# Reading an antibody interface with a CENP-V/GFA domain protein

The target is a CENP-V/GFA domain-containing protein from Gammaproteobacteria. Its binding site combines a largely hydrophobic helical patch near the end of the sequence with neighbouring loops and strands.

Target sequence: MENVVHTAKCLCGKVELKVKPKSNKFVVCHCDTCKRWNGGPQFAMPCGTDITMKGQDHLSVFSSSPWATRGFCKRCGTHLYYRLNHSGEYNILLGALDIDKDENLEIEVQYFIDRKPAYYSLDADSPVLTTKEMLELFGA

Starting antibody Fv: VH: QITLKESGPTLVKPTQTLTLTCTFSGFLFRVHIMKMSWIRQPPGKALEWLASIDGSDDKDYNPSLKSRLTVTKDTSKNQVVLTMTNMDPVDTATYYCARLGIFRVLYWGQGTLVTVSS VL: DIQMTQSPSSLSTSVGDRVTITCRASQDINIDVAWYQQKPGKAPKLLIYDASNLRSGVASRFSGSGSGTDFTFTISSLQPEDVATYFCQQTSTLSLTFGQGTKLEIK

Structure prediction before any mutation:
């Protein structure tokens, strides 16, 4: 899994990314921005800075905060990644990656656990970070 | 409460290898967004970053010192360890363990002075 | 590597005076600057992040400004307890780089 090239594609196939997941662990974000952007919690695979894109003319980007930019296909709307502006690190939406359903992936951490609504649960014994802990890391 | 404490020798001879341990508490060090760093300050001089390690074992080194540095962690003991080879008197400094927030240092250890002399 | 050039290297002034310290980055780093206070024999203390934001618990007489390559740290009215060395740091990359410091003294 680690350092192996994987492909992420939008539904219409016009945008394709070649990425190297950093591990078999993905992150979950329960913040309000991620829920609004995704229609649920955001599942993303950290993939570092070394990526290759095809179909960039079909890619739209949106600056969702001072520290994050989100990419999606402007033809089909498929959401593909968010990028940390300072580091340039890409986090690929898990559902866009060509990962076999039987691949043994684990949740690394759940961000903004105090913002998780009661109407869903993840059956996982993963580390969690609160809004306070996240703000400490990002600015406060 | 987050705490960081450096330990190791305070005197080493030229050419010897320095090993410093940072023992920490009060935070989860198993996730990639949590970074710990080693930073040194020669007497009366600027701070110099040496190395960083995150909770997922991803490591970064100061390029000018990379061949001399190794950073590791032992999460069962809440420890981060710095090894620096071929010590020289110019390496005399206070060595700090640090916990980073995103892109800045939030918590510093008290520091340990390491003197390199015959 | 992003280099941070800080001036002046030392400054001696009177209680109540306005103090200004500047920092220049070798490339555009947007607002990605932190400022630290270091008293003799102690570890640095973070005062300001993202160029202008005060860390919780820092006195309001401290401030910062700037964007791009030129950044300013200001103490509006110097107090005796502000005697220290002050450092800037670029926060744009994981290769942390610091200004050389400004030693601040009371006349």
């Amino acid at each position: 899994m680690e350092n192996v090239v994987h492909t992420a594609k939008c539904l219409c196939g016009k945008v394709e990314l070649k990425v190297k997941p950093k591990s078999n662990k993905f992150v979950v974000c329960h913040c309000d921005t991620c829920k609004r952007w995704n229609g649920g919690p955001q599942f993303a695979m950290p993939c570092g800075t070394d990526i290759t894109m095809k179909g960039q003319d079909h890619l739209s980007v949106f600056s969702s905060s001072p520290w994050a930019t989100r990419g999606f296909c402007k033809r089909c709307g498929t959401h593909l990644y968010y990028r940390l502006n300072h580091s340039g690190e890409y986090n690929i939406l898990l559902g866009a990656l060509d990962i076999d359903k039987d691949e043994n992936l684990e949740i690394e951490v759940q961000y903004f656990i105090d913002r998780k609504p009661a109407y869903y649960s993840l059956d996982a014994d993963s580390p969690v970070l609160t809004t306070k802990e996240m703000l400490e890391l990002f600015g406060a | 409460q987050i705490t960081l404490k450096e330990s190791g020798p305070t005197l080493v001879k030229p050419t010897q290898t320095l090993t410093l341990t940072c023992t920490f508490s009060g935070f989860l060090f198993r996730v990639h967004i949590m970074k710990m760093s080693w930073i040194r300050q020669p007497p009366g001089k600027a701070l110099e970053w040496l190395a960083s390690i995150d909770g997922s074992d991803d490591k970064d080194y100061n390029p000018s010192l990379k061949s001399r540095l190794t950073v590791t962690k032992d999460t069962s003991k809440n420890q981060v360890v710095l090894t620096m080879t071929n010590m020289d008197p110019v390496d005399t400094a206070t060595y700090y363990c640090a916990r980073l927030g995103i892109f800045r240092v939030l918590y510093w250890g008290q520091g340990t002075l390491v003197t390199v002399s015959s | 590597d992003i280099q941070m050039t800080q001036s002046p290297s030392s400054l001696s002034t009177s209680v109540g005076d306005r103090v200004t310290i500047t920092c220049r980055a070798s490339q555009d780093i947007n607002i990605d600057v932190a400022w630290y206070q270091q008293k003799p024999g102690k570890a640095p203390k973070l005062l300001i992040y993202d160029a202008s934001n005060l860390r919780s618990g820092v006195a309001s007489r401290f401030s910062g400004s700037g964007s791009g390559t030129d950044f300013t740290f200001t103490i509006s009215s110097l107090q005796p307890e502000d005697v220290a060395t002050y450092f800037c740091q670029q926060t744009s990359t994981l290769s942390l780089t610091f200004g050389q410091g400004t030693k601040l003294e009371i006349k």

Numbering runs sequentially along each chain. All structures and binding outcomes here are computed predictions, and none comes from an assay. Each candidate is made from and compared with the reference, the best design so far.

## 1. Heavy-chain 56 and light-chain 92

Are heavy-chain S to N at position 56 and light-chain S to T at position 92 predicted to strengthen binding? No, it appears comparable, so the start remains the reference.

Heavy-chain S56 only grazes target E108, whereas the longer asparagine packs against it and forms a hydrogen bond. However, heavy-chain V31 loses its contact with that glutamate, perhaps cancelling the gain. Light-chain 92 hardly reaches target H86 in either form.

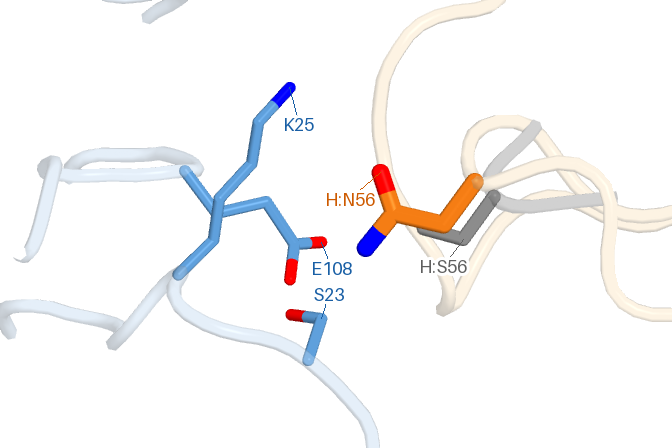
Heavy-chain S to N at position 56 near target K25 and E108, with the old side chain gray, the new orange and the target blue. In every panel, a dashed line is a polar contact in that particular model; the text counts only contacts that most of the models share.

## 2. Heavy-chain 31

In the model, does heavy-chain V to K at position 31 tighten or loosen the complex? It loosens it.

The valine rests against target E108, V109 and P127. The candidate has no reliable pose, but a long, charged lysine plausibly fits this spot poorly despite the nearby glutamate.

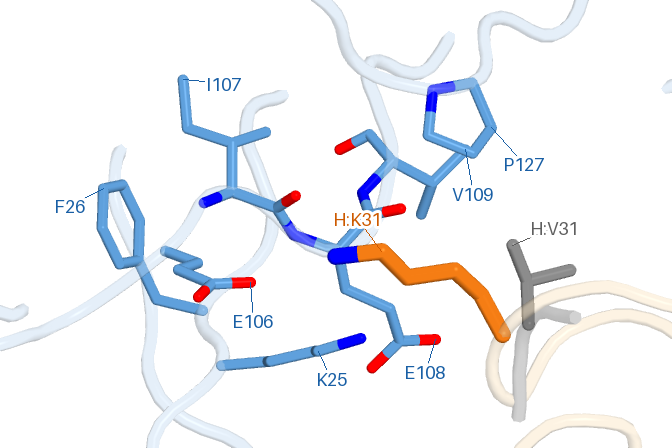
Heavy-chain V to K at position 31, overlaid on the reference pose near target E108, V109 and P127.

## 3. Heavy-chain 102 and light-chain 33

Is complex formation favoured or disfavoured by heavy-chain I to G at position 102 with light-chain V to L at position 33? Disfavoured, in the prediction.

Heavy-chain I102 packs against target L137 and F138 and shares a backbone hydrogen bond with the former. Light-chain V33 has no steady target contact. Glycine would remove the side-chain packing, though the new pose is uncertain and either mutation could contribute.

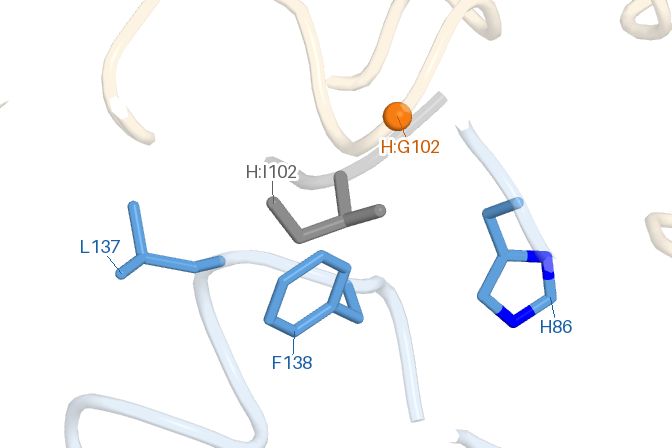
Heavy-chain I to G at position 102 beside target H86, L137 and F138.

## 4. Heavy-chain 99 and 103

Are heavy-chain R to L at position 99 and F to L at position 103 together a help or a hindrance? A predicted hindrance.

The arginine forms a salt bridge with target E136, and the phenylalanine lies against target H86 and S87. Leucines supply neither charge nor ring, but with no dependable pose it is unclear which loss matters.

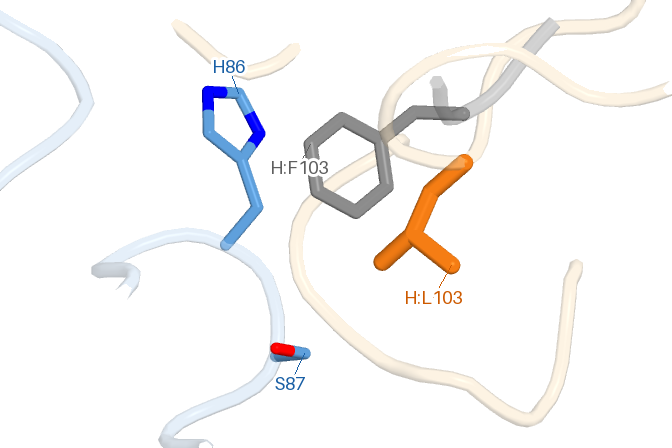
Heavy-chain F to L at position 103 beside target H86 and S87.

## 5. Heavy-chain 34 and 103

With heavy-chain M to Y at position 34 and F to Y at position 103, is binding tightened or loosened? Loosened, by the look of the model.

The methionine touches target L129 and L137, where a rigid tyrosine may be too bulky. The other tyrosine would add a hydroxyl near target H86 and S87. Neither can be placed confidently.

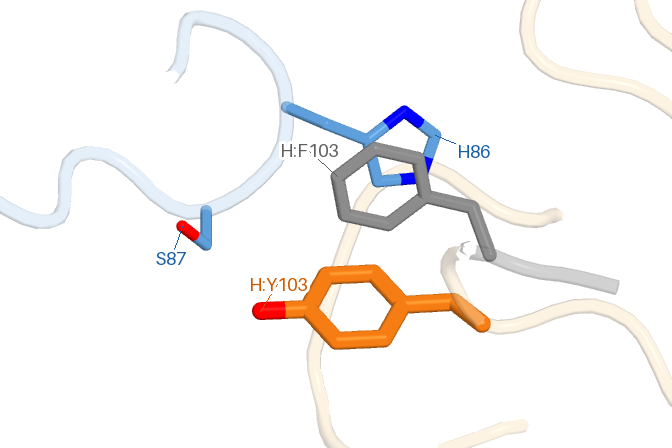
Heavy-chain F to Y at position 103 beside target H86 and S87.

## 6. Heavy-chain 102 and light-chain 92

Does heavy-chain I to L at position 102 with light-chain S to H at position 92 improve on the reference? No, it is a predicted step backward.

Leucine branches differently, which may disturb the fit against target L137 and F138. Histidine might crowd target H86, which the serine only brushes. The candidate's pose is too uncertain to decide.

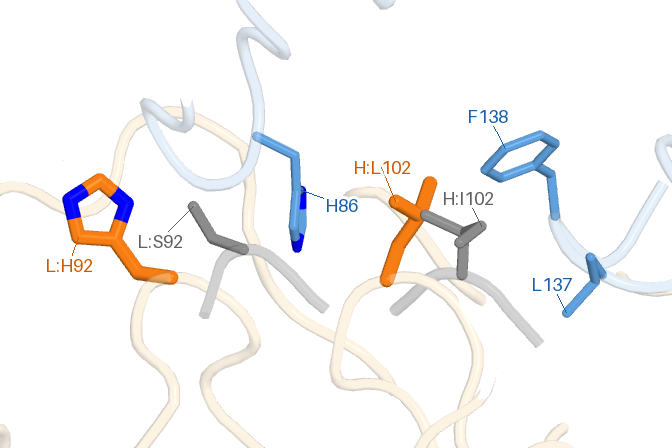
Heavy-chain I to L at position 102 and light-chain S to H at position 92 near target H86, L137 and F138.

## 7. Heavy-chain 101

Is heavy-chain G to R at position 101 predicted to strengthen binding? No, it appears weaker.

The glycine makes only glancing contact with target L137. No trustworthy pose emerges with arginine, suggesting that the loop needs glycine's small size or backbone flexibility.

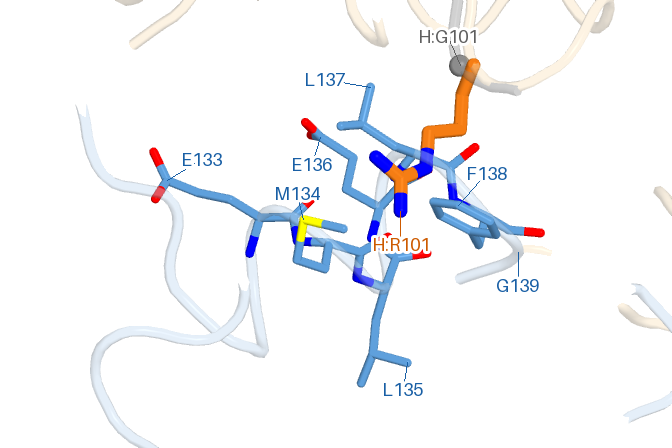
Heavy-chain G to R at position 101, overlaid on the reference pose near target E136, L137 and F138.

## 8. Heavy-chain 56 and 106

Do heavy-chain S to H at position 56 and L to R at position 106 tighten or loosen the modelled complex? They loosen it.

The serine skims target E108, and the leucine rests on target E136. Arginine could in principle pair with that glutamate, but no settled pose supports this. Opposite charges also need suitable geometry.

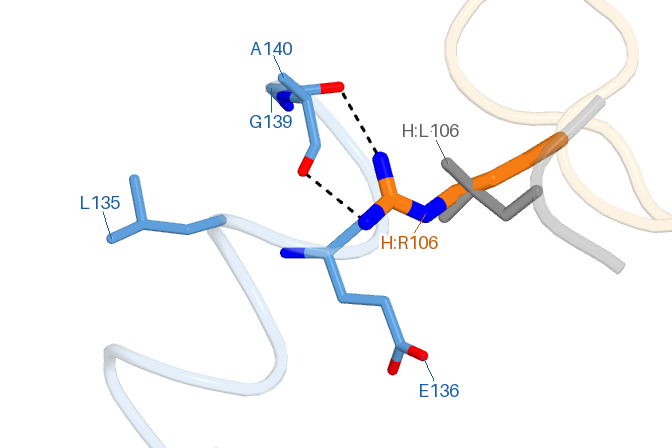
Heavy-chain L to R at position 106 near target E136 and G139.

## 9. Heavy-chain 100 and 102

Is complex formation favoured or disfavoured by heavy-chain L to H at position 100 with I to V at position 102? Disfavoured, as computed.

The leucine just reaches target L137, while the isoleucine covers target L137 and F138. The new contacts are unresolved, but added polarity and a shorter side chain may suit this hydrophobic patch less well.

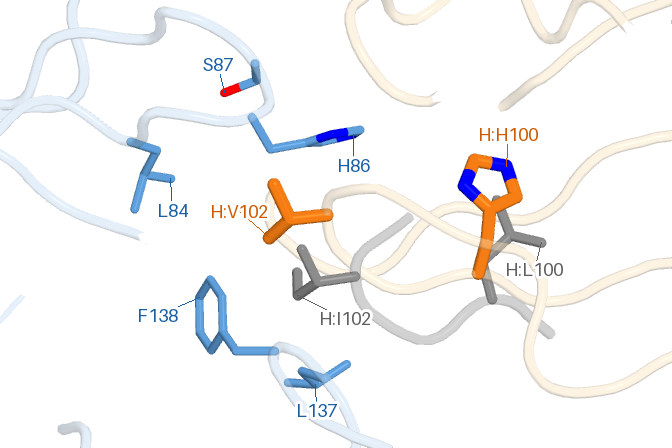
Heavy-chain L to H at position 100 and I to V at position 102 near target H86, L137 and F138.

## 10. Heavy-chain 28 and 30

What is your verdict on heavy-chain L to G at position 28 with R to K at position 30: help, hindrance or neither? A hindrance to predicted binding.

Glycine would give up the leucine's packing against target P127. Lysine keeps the charge of an arginine that scarcely meets target E108. The glycine seems the likelier cause, though it is not tested alone and the pose is unreliable.

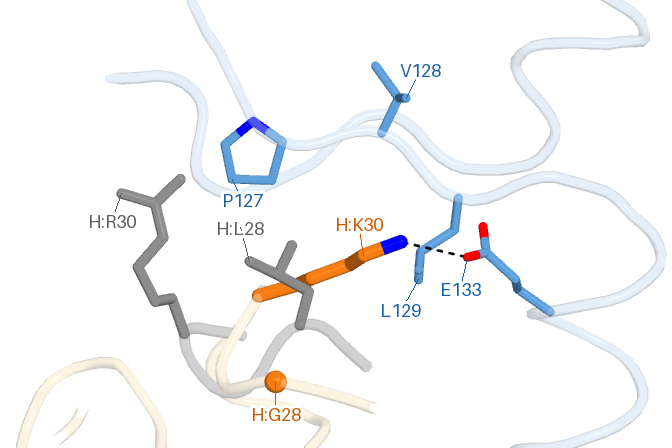
Heavy-chain L to G at position 28 and R to K at position 30 near target P127 and L129.

## 11. Heavy-chain 99 and 100

With heavy-chain R to S at position 99 and L to P at position 100, is binding tightened or loosened? Loosened, the model suggests.

Serine cannot keep the salt bridge to target E136, and proline may distort the loop where the leucine grazes target L137. There is no firm pose to confirm either idea.

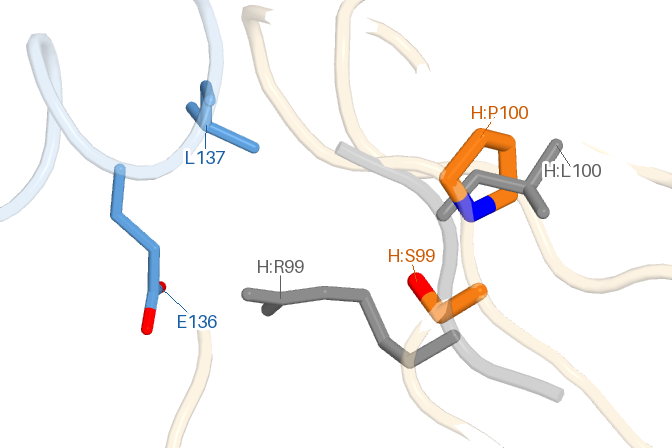
Heavy-chain R to S at position 99 and L to P at position 100, overlaid on the reference pose near target E136 and L137.

## 12. Heavy-chain 34 and 102

Is heavy-chain M to I at position 34 with I to Q at position 102 an improvement over the reference? Yes, a predicted improvement, and both mutations carry forward.

Heavy-chain I34 keeps contact with target L137 but loses target L129. Heavy-chain Q102 retains target F138 and trades target L137 for packing and a backbone hydrogen bond with target H86. Light-chain D32 meanwhile loses its hydrogen bond to that histidine. Glutamine's length and polarity may suit the boundary between helix and loop, but neither mutation can be credited alone.

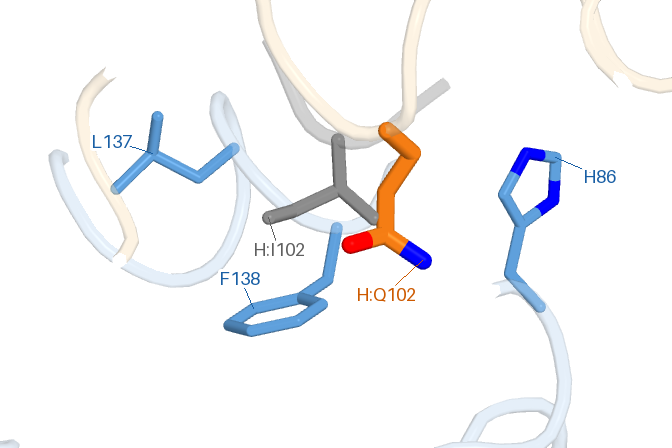
Heavy-chain I to Q at position 102 beside target H86, L137 and F138.

## 13. Heavy-chain 30 and 31

Are heavy-chain R to T at position 30 and V to F at position 31 predicted to strengthen binding? No, it appears far weaker.

In the reference, both residues lean on target P127, and the valine also meets target V109. The new contacts are uncertain. Phenylalanine, like lysine earlier, may be too large, while threonine may fall short of the proline.

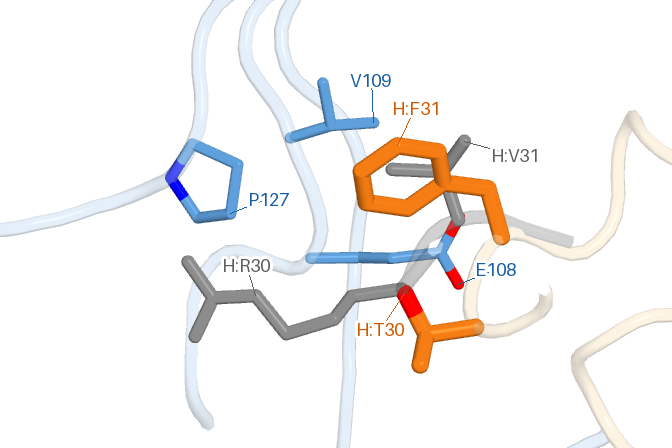
Heavy-chain R to T at position 30 and V to F at position 31 near target E108, V109 and P127.

## 14. Heavy-chain 101

In the model, does heavy-chain G to F at position 101 tighten or loosen the complex? It loosens it greatly.

The glycine still only brushes target L137, and the candidate has no dependable pose. Charged and aromatic replacements both fare poorly, which points to size or backbone shape.

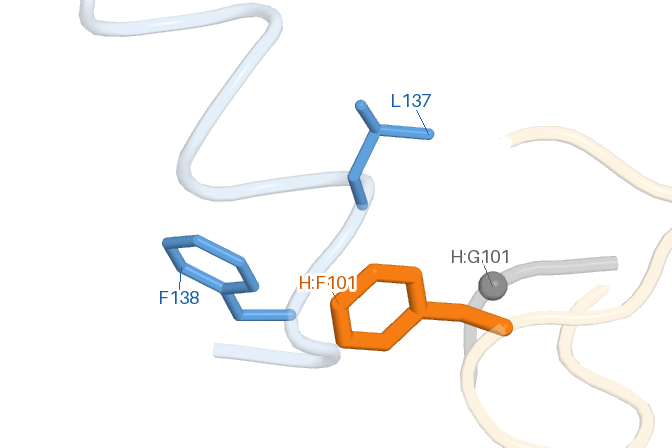
Heavy-chain G to F at position 101 beside target L137 and F138.

## 15. Light-chain 32

Is complex formation favoured or disfavoured by light-chain D to Y at position 32? Strongly favoured in the prediction, and this candidate becomes the reference.

Both side chains pack against target H86, but tyrosine offers a broad aromatic face that probably suits the histidine ring better. Heavy-chain F103 also regains contact with target S87. With only one mutation, the gain belongs to the tyrosine.

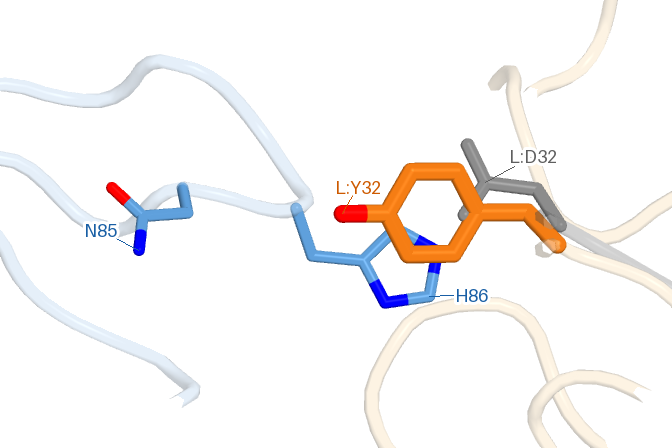
Light-chain D to Y at position 32 beside target N85 and H86.

## 16. Heavy-chain 32

Would you call heavy-chain H to R at position 32 a help, a hindrance or neither? A predicted hindrance.

The histidine packs against target P46 and E108 and hydrogen-bonds to the latter. Arginine keeps the backbone hydrogen bond and forms a salt bridge with that glutamate, but its packing shifts to target K22. Heavy-chain D54 and D58 lose their salt bridges to this lysine, and heavy-chain Q102 loses its hydrogen bond to target H86. These losses apparently outweigh the new charge pair.

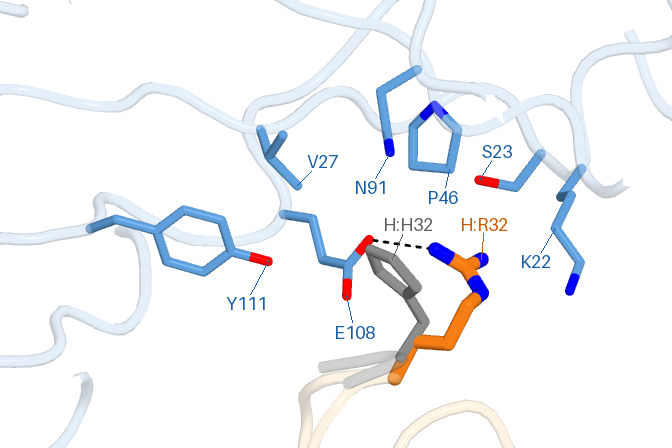
Heavy-chain H to R at position 32 near target K22, P46 and E108.

## 17. Heavy-chain 99

With heavy-chain R to Q at position 99, is modelled binding tightened or loosened? Seemingly neither, so the reference stands.

By now the arginine only skims target E136 and L137, and glutamine makes no steady contact. With the original salt bridge already gone, there is probably little to lose.

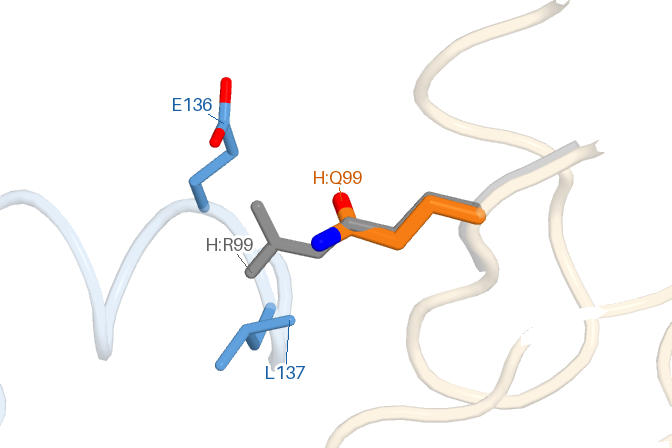
Heavy-chain R to Q at position 99 near target E136 and L137.

## What the predictions favour

Candidate 15 is best overall, with far better predicted binding than the start and a moderately confident interface. It carries heavy-chain M to I at position 34, heavy-chain I to Q at position 102 and light-chain D to Y at position 32.

Final sequence: VH: QITLKESGPTLVKPTQTLTLTCTFSGFLFRVHIIKMSWIRQPPGKALEWLASIDGSDDKDYNPSLKSRLTVTKDTSKNQVVLTMTNMDPVDTATYYCARLGQFRVLYWGQGTLVTVSS VL: DIQMTQSPSSLSTSVGDRVTITCRASQDINIYVAWYQQKPGKAPKLLIYDASNLRSGVASRFSGSGSGTDFTFTISSLQPEDVATYFCQQTSTLSLTFGQGTKLEIK

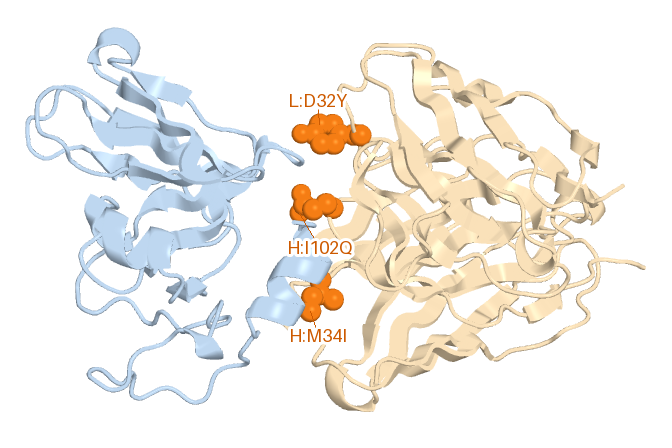
The whole final complex, with the target pale blue, the binder pale orange and side chains that differ from the start as orange spheres.

Around target H86 and S87, the predictions favour aromatic rings at light-chain 32 and heavy-chain 103, plus heavy-chain Q102, tested only together with I34. The target helix is met by hydrophobic heavy-chain I33, I34 and L106, with heavy-chain R104 hydrogen-bonding to its backbone. Target E136 takes polar partners in heavy-chain Y107 and light-chain R55.

Elsewhere, the models favour heavy-chain L28, R30 and a compact V31 against target P127, heavy-chain H32 against target E108, and acidic heavy-chain D54 and D58 beside target K22. They argue against large side chains at heavy-chain 31 and 101, and against adding a salt bridge at the expense of neighbouring contacts.